# Designing a minibinder against a YkgJ family cysteine cluster protein

The target, a YkgJ family cysteine cluster protein from unclassified Spirochaetota (possibly one domain of it): MSEYSNKRINPCRPGHGASCALCCGSHNYNMPQEQLEEMFYARGQKEPSRPLKHPEEAEREKLFRDAMQCSHMGILPDEPGIMGCLIYGEQDPGHHMESFITGTCRNFYCPAWENLTDRQVLFAARLMGDWYWYSLLINHVEALLRIFSQYENPEDIPDEELESLKEELLERLYDEDGK

The starting 74-residue minibinder: SMRTPFMLLRAIITLKAYLASEKYAGNPRIQAVLRDAQELQARWEREVAQASPEERRRINRATREEIEAILLRL

Computed backbone of the complex, before any changes:
Amino acid sequence: MSEYSNKRINPCRPGHGASCALCCGSHNYNMPQEQLEEMFYARGQKEPSRPLKHPEEAEREKLFRDAMQCSHMGILPDEPGIMGCLIYGEQDPGHHMESFITGTCRNFYCPAWENLTDRQVLFAARLMGDWYWYSLLINHVEALLRIFSQYENPEDIPDEELESLKEELLERLYDEDGK
Amino acid sequence: SMRTPFMLLRAIITLKAYLASEKYAGNPRIQAVLRDAQELQARWEREVAQASPEERRRINRATREEIEAILLRL
């Protein structure tokens, strides 16, 4: 059977209230969900940050922080609960700023891009209609394939099994840190 | 592990973006950090391909510590 579809649902922005920022480092810090949400929400509100005492120390700290987690990523002010790039399309989207984002970020194909069909991506988005849990689920292909084998629709998953899945996702996220 | 490959990816993408910017183009400190991060990623890929699950966890943890140490030199 030949493959005809040129349309690929973007796993980073699948709809249904879900979004993924794992490649932008959304889960790279060892922080609980509520703390991360406060930080990313504040970025979308353009709240002023306090300057460091010394400009060179502030610059070096920023270089380190951005290399750990993209500072341009946050909860979008006009799409509640959606993680996205806060500088996308605001100023020179087809030139300098867009070239920076598209030139650096488009060269990565995560496992979700390589291993999941559009139907499977939409299933995950409907199951975890947020950014935090969706990011963890969409990048756990083994768990997704197990769930697909057991349930035709995300609404069929019992609440108890959904909570067990969330526990599995957190354990995978923190397991290498020694708990 | 979910975190290790994404920390390596984030670091390398960002360091390349710094060197592509007018402000940091040609910066020798950033160039050295990028080179070390790329060498670490290549080593990680080779080591995890040959590792048992238990050894993979050790490699992933050590790699996360090493990439942070590399980035602290920025």

In the starting model, the binder's first helix lay across target Leu22, Cys23, Cys24, Phe108 and the stretch from Asp66 to Cys70. The following loop reached target Glu59 and Leu63, while the third helix met target Phe64, Ala67, Met68 and the acidic C-terminal tail.

All structures and outcomes here were computed, not measured by experiment. Each round was compared with the parent sequence, meaning the best design up to then.

## Round 1: Leu9 to Tyr, Leu74 to Glu

Here Leu9 to Tyr with Leu74 to Glu lowered predicted binding. Binder Leu9 had touched target Cys23 and Phe108, but the bulkier tyrosine kept only Phe108. Glu74 traded packing on target Leu63 for a salt bridge with target Arg60. The new charge pair apparently did not make up for the lost nonpolar contacts, and the parent sequence stayed.

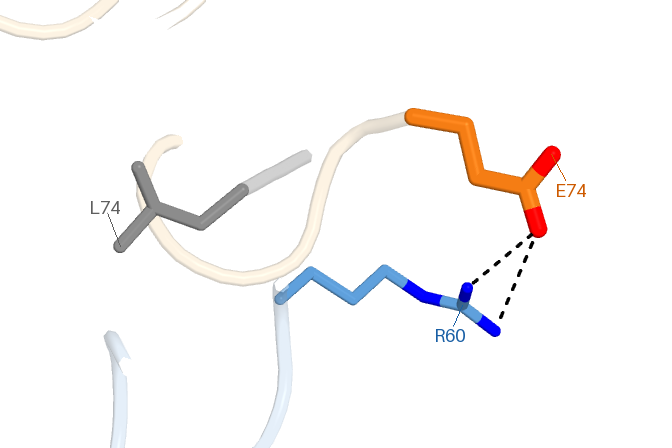
Leu74 to Glu near target Arg60, with the old binder laid onto the new pose; in close-ups the old side chain is gray, the new one orange and target residues blue. Only one of the repeated predictions is pictured each time, with dashes for its possible hydrogen bonds; the text follows the consensus of the predictions, so the two can differ.

## Round 2: Leu9 to Ile, Leu72 to Phe

Here's what Leu9 to Ile plus Leu72 to Phe did in the model: they lowered affinity. Isoleucine, which branches closer to the backbone, also kept target Phe108 and lost Cys23. Binder Leu72 had rested on target Phe64, whereas Phe72 only grazed it, so the extra ring brought no useful stacking. Neither mutation was kept.

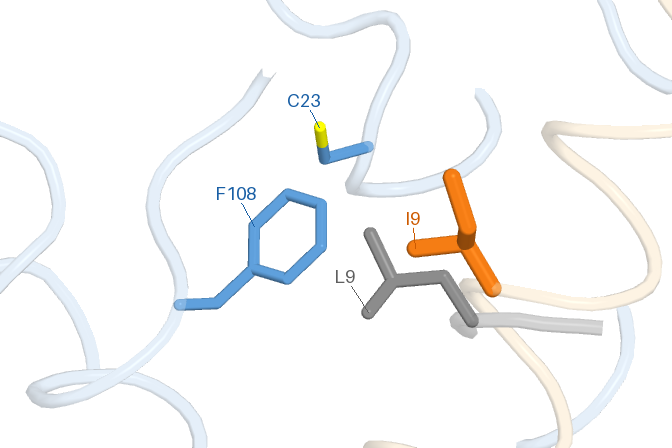
Leu9 to Ile, with target Cys23 and Phe108.

## Round 3: Lys23 to Arg, Tyr24 to His

Lys23 to Arg with Tyr24 to His was flagged for a predicted affinity loss. Both new binder residues preserved their polar links to target Glu59, a salt bridge and a hydrogen bond respectively. The smaller histidine, however, lost tyrosine's packing against target Glu59 and Leu63. That suggested the ring's coverage mattered alongside its hydrogen bond. The pair was dropped.

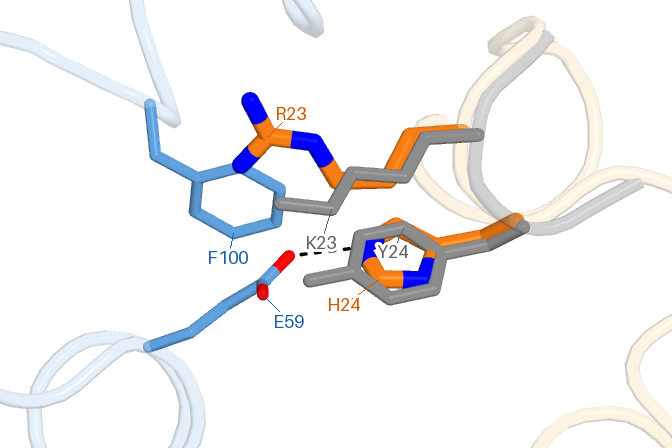
Tyr24 to His and Lys23 to Arg, with target Glu59 and Phe100 and the old binder laid onto the new pose.

## Round 4: Leu9 to Val, Arg10 to Met

For Leu9 to Val with Arg10 to Met, the computed binding outlook was strongly negative. Valine seemed too short to hold any target contact. Binder Arg10 had lain along target Cys24, Met68 and Cys70 while hydrogen bonding to the Asp66 backbone. Methionine cannot donate that bond and touched only target Gln69 and Cys70. The parent sequence stood.

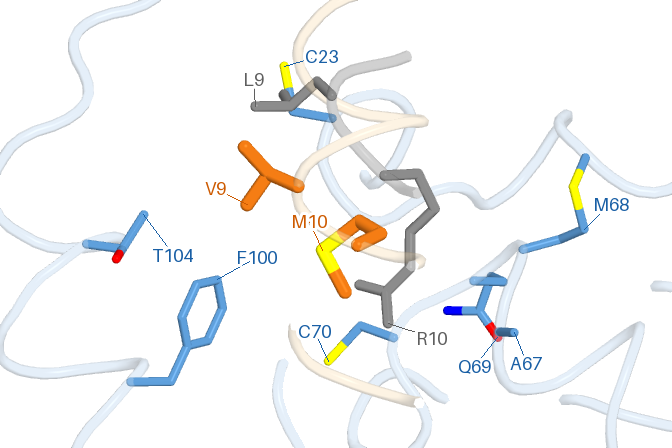
Arg10 to Met and Leu9 to Val, with target residues including Cys23, Gln69 and Cys70.

## Round 5: Leu9 to Met, Leu72 to Arg

Here Leu9 to Met with Leu72 to Arg raised predicted binding. Unlike the earlier replacements, flexible, unbranched methionine retained both target Cys23 and Phe108. Arg72 still leaned on target Phe64, as arginine's long side chain allows. No new contacts explained the gain, and neither mutation could be credited alone. Both entered the parent sequence.

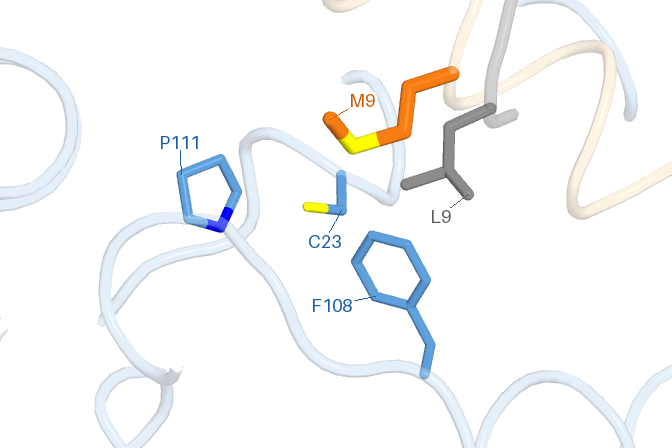
Leu9 to Met, with target Cys23, Phe108 and Pro111.

## Round 6: Arg10 to Lys, Leu74 to Ala

Here's what Arg10 to Lys plus Leu74 to Ala did: they sharply lowered modelled affinity. Lysine kept target Cys24 and the bond to the Asp66 backbone but exchanged Cys70 for Ala67. Ala74 still touched target Leu63, though its backbone bond to target Arg60 disappeared, and binder Tyr18 and Tyr24 each lost an interaction with Leu63. Conserving charge and nonpolar character was evidently not enough, and both were discarded.

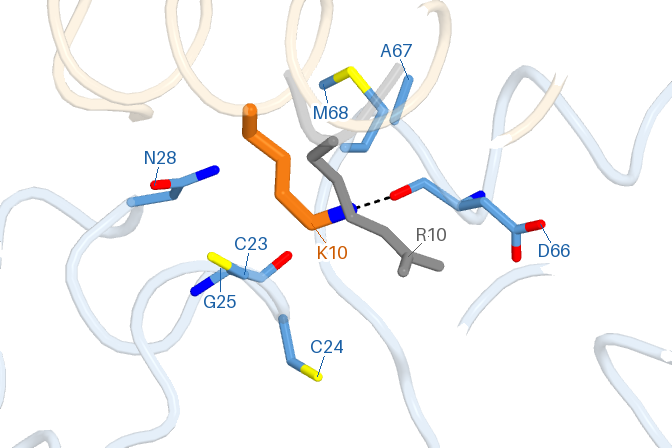
Arg10 to Lys, with target residues including Cys24, Asp66 and Ala67.

## Round 7: Met2 to Gly, Tyr18 to Ala

Met2 to Gly with Tyr18 to Ala was flagged for a large predicted affinity loss. Glycine gave up binder Met2's packing on target Leu136, Asn139 and Arg172. Alanine could not reproduce Tyr18's hydrogen bond to the target Leu63 backbone and scarcely reached that residue. Stripping side chains from both ends of the first helix probably loosened its hold. The parent sequence was unchanged.

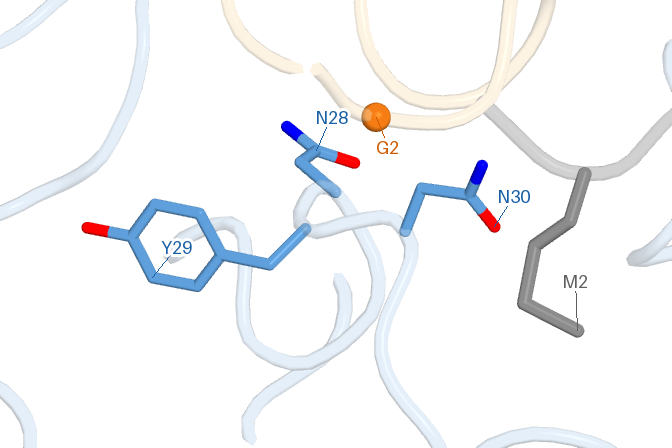
Met2 to Gly, with target Asn28, Tyr29 and Asn30 and the old binder laid onto the new pose.

## Round 8: Tyr24 to His, Leu71 to Arg

For Tyr24 to His with Leu71 to Arg, the predicted binding outlook was much worse. The complex could not be modelled confidently, so the new contacts were unknown. Binder Leu71 had covered target Phe64, Ala67 and Met68, a nonpolar patch likely to resist a charge. His24 had already appeared in a weaker design and may have shared the blame. Neither went forward.

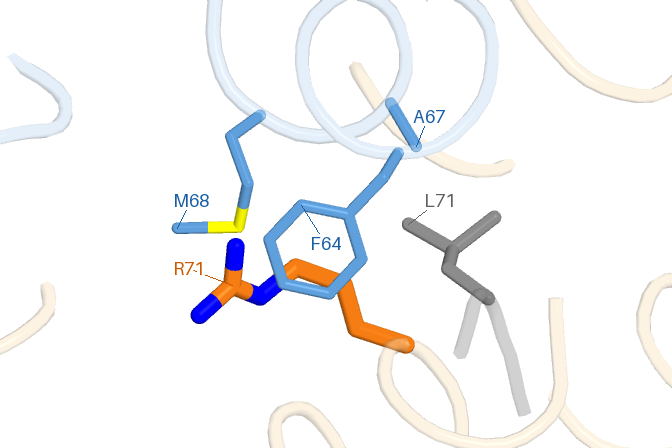
Leu71 to Arg, with target Phe64, Ala67 and Met68.

## Round 9: Met2 to Ile, Glu39 to Ala

Here Met2 to Ile with Glu39 to Ala improved predicted binding. Ile2 kept target Leu136 and Arg172, let go of Asn139, and added Leu22, Leu173 and a backbone hydrogen bond with Arg172. Its branched shape seemed to suit this leucine-rich corner. Binder Arg3 also gained a bond to the target His27 backbone.

Binder position 39, in the second helix, had no lasting target contact before or after. That made Ile2 the likelier contributor, although helix-favoring alanine could have helped indirectly. Both joined the parent sequence.

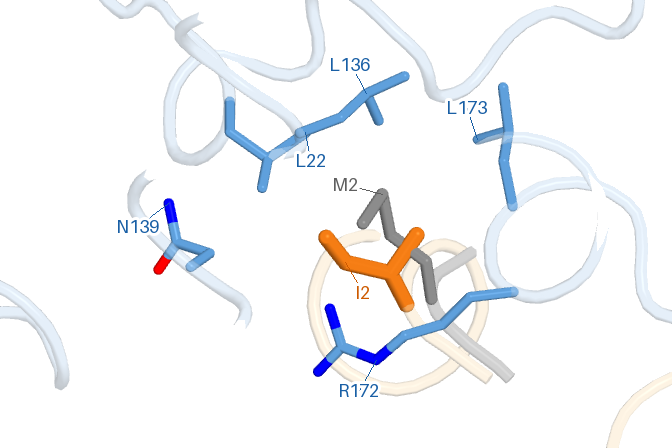
Met2 to Ile, with target Leu22, Leu136, Asn139, Arg172 and Leu173.

## Round 10: Ala11 to Leu, Arg64 to Glu

Here's what Ala11 to Leu plus Arg64 to Glu did: they cut computed affinity heavily. Leu11 only brushed target Ala67, just as alanine had. Reversing the charge at binder position 64 removed a salt bridge with target Asp175, and binder Ser1 lost its bond to the same residue. The acidic tail probably repelled the glutamate. Both were rejected.

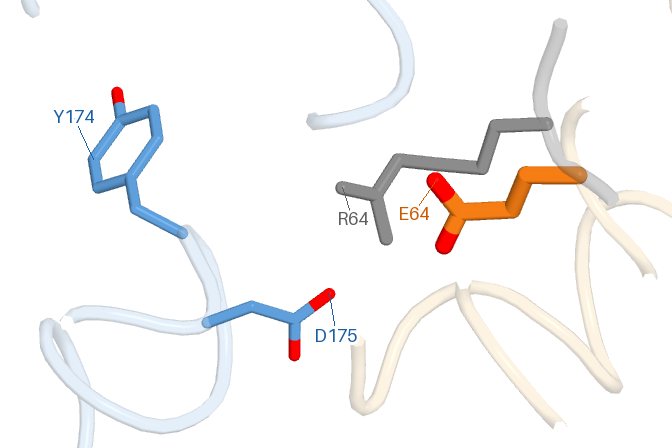
Arg64 to Glu, with target Tyr174 and Asp175.

## Round 11: Glu68 to Trp, Leu71 to Lys

Glu68 to Trp with Leu71 to Lys was flagged for a steep predicted drop in affinity. Trp68 retained target Phe64 and Met68 and added Tyr29, while Lys71 touched the same residues leucine had. Binder Arg72, though, came off target Phe64. As in round 8, placing a charge on this nonpolar patch was a plausible cost, but crowding by tryptophan could not be excluded. The parent sequence stayed.

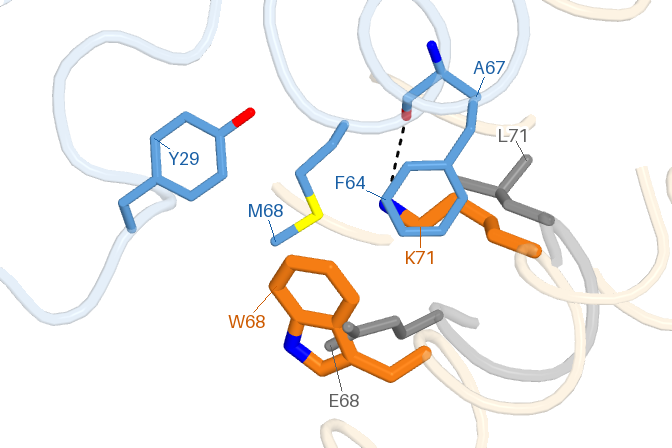
Leu71 to Lys and Glu68 to Trp, with target Tyr29, Phe64, Ala67 and Met68.

## Round 12: Phe6 to Tyr, Arg29 to Tyr

For Phe6 to Tyr with Arg29 to Tyr, the modelled binding outlook was strongly negative. Tyr6 kept phenylalanine's contacts with target Leu22, Cys23 and Asn139 and added a hydrogen bond to Asn139. Binder Tyr29 removed a positive charge near target Arg60 without making a stable contact.

These local changes did not explain the decline. Elsewhere, binder Ile2 lost target Leu136 and binder Tyr18 switched its hydrogen bond from target Leu63 to Asp66, hinting at a shifted fit. Neither mutation was retained.

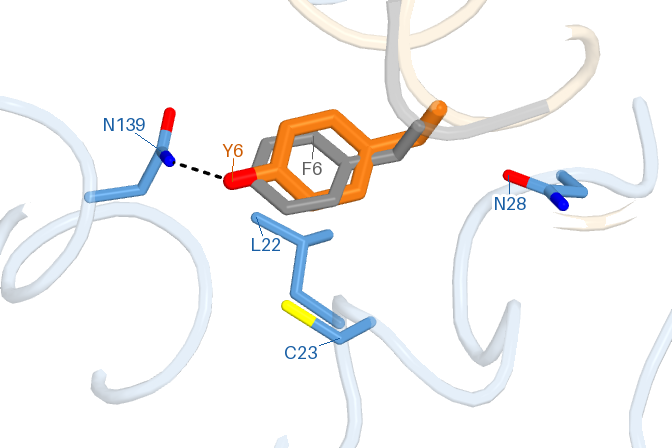
Phe6 to Tyr, with target Leu22, Cys23, Asn28 and Asn139.

## Round 13: Glu68 to Leu, Arg72 to Lys

Here Glu68 to Leu with Arg72 to Lys reduced predicted binding. Leu68 still met target Phe64 and Met68, and Lys72 still met Phe64, so the direct contacts offered little explanation. Binder Ile13 lost target Phe108, and binder Tyr18 traded its bond to the target Leu63 backbone for bonds to Lys62 and Asp66. The pair was set aside.

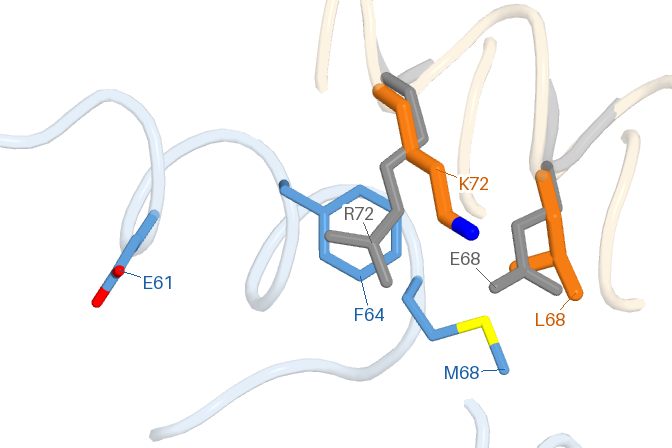
Glu68 to Leu and Arg72 to Lys, with target Glu61, Phe64 and Met68.

## Round 14: Arg10 to Tyr, Arg61 to His

Here's what Arg10 to Tyr plus Arg61 to His did: they lowered predicted affinity. Tyr10 spread across target Ala67 through Cys70 and bonded to the Cys70 backbone, but gave up Cys24 and the Asp66 bond. Binder Ile2, Phe6 and Ile13 each lost a packing partner, perhaps because the rigid ring nudged the helix. Binder position 61 only skimmed the target's tail in either form. The parent sequence held.

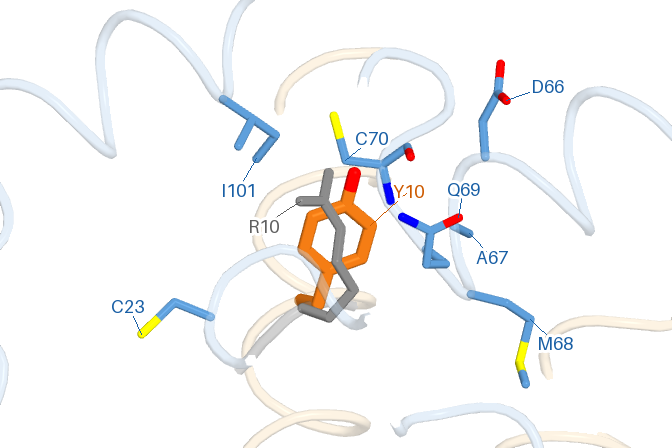
Arg10 to Tyr, with target residues including Asp66, Ala67, Met68, Gln69 and Cys70.

## Round 15: Ile2 to Val, Leu74 to Ser

Ile2 to Val with Leu74 to Ser was flagged for a large computed affinity loss. The shorter valine kept target Leu22, Arg172 and Leu173 but lost Leu136 and the backbone bond to Arg172. Small, polar Ser74 hardly touched target Leu63, which binder Tyr24 also released. Thinner packing at both sites was the likely cause, and neither mutation was kept.

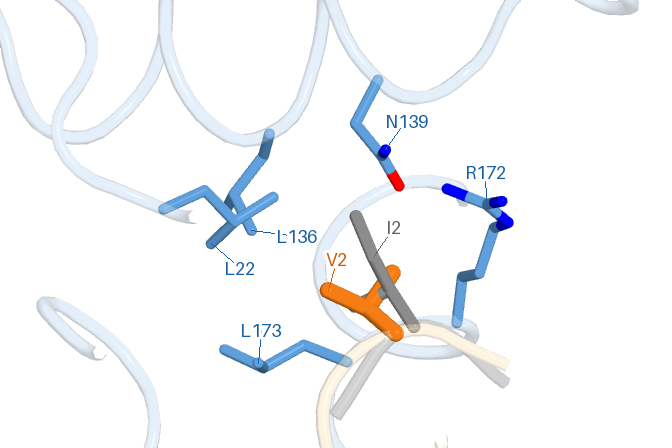
Ile2 to Val, with target Leu22, Leu136, Asn139, Arg172 and Leu173.

## The resulting design

The best sequence came from round 9: SIRTPFMLMRAIITLKAYLASEKYAGNPRIQAVLRDAQALQARWEREVAQASPEERRRINRATREEIEAILRRL

It carried Met2 to Ile, Leu9 to Met, Glu39 to Ala and Leu72 to Arg. Its predicted binding was far better than the start's, with a confidently modelled interface.

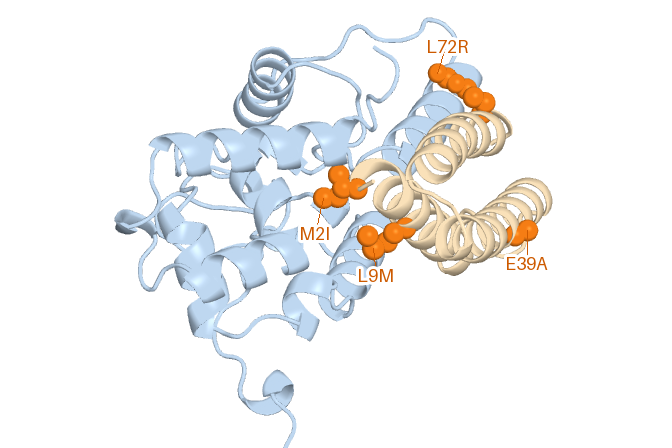
The whole final complex, with the target pale blue, the binder pale orange and side chains that differ from the start as orange spheres.

## What this target wants

Because mutations came in pairs, preferences at single positions remain inferences. Along the binder's first helix, the predictions favored isoleucine at position 2, filling the corner by target Leu22, Leu136 and Leu173, and phenylalanine at 6 against target Leu22 and Cys23. They favored methionine at 9 against target Phe108, although its Cys23 contact was absent from the final model. Arginine at 10 spanned target Cys24 and Cys70 while bonding to the Asp66 backbone, and every design replacing it fared worse.

Around target Leu63, the models favored binder Tyr18, Tyr24 and Leu74, with Lys23 and Tyr24 also engaging target Glu59. On the third helix they favored nonpolar Leu71 over target Phe64, Ala67 and Met68, with Glu68 and Arg72 alongside, and positive Arg64 facing the acidic tail.

The predictions argued against shrinking these packing residues, putting a charge at binder position 71 or placing an acid at 64. They also cautioned against counting on an added hydrogen bond or salt bridge when the surrounding packing suffered.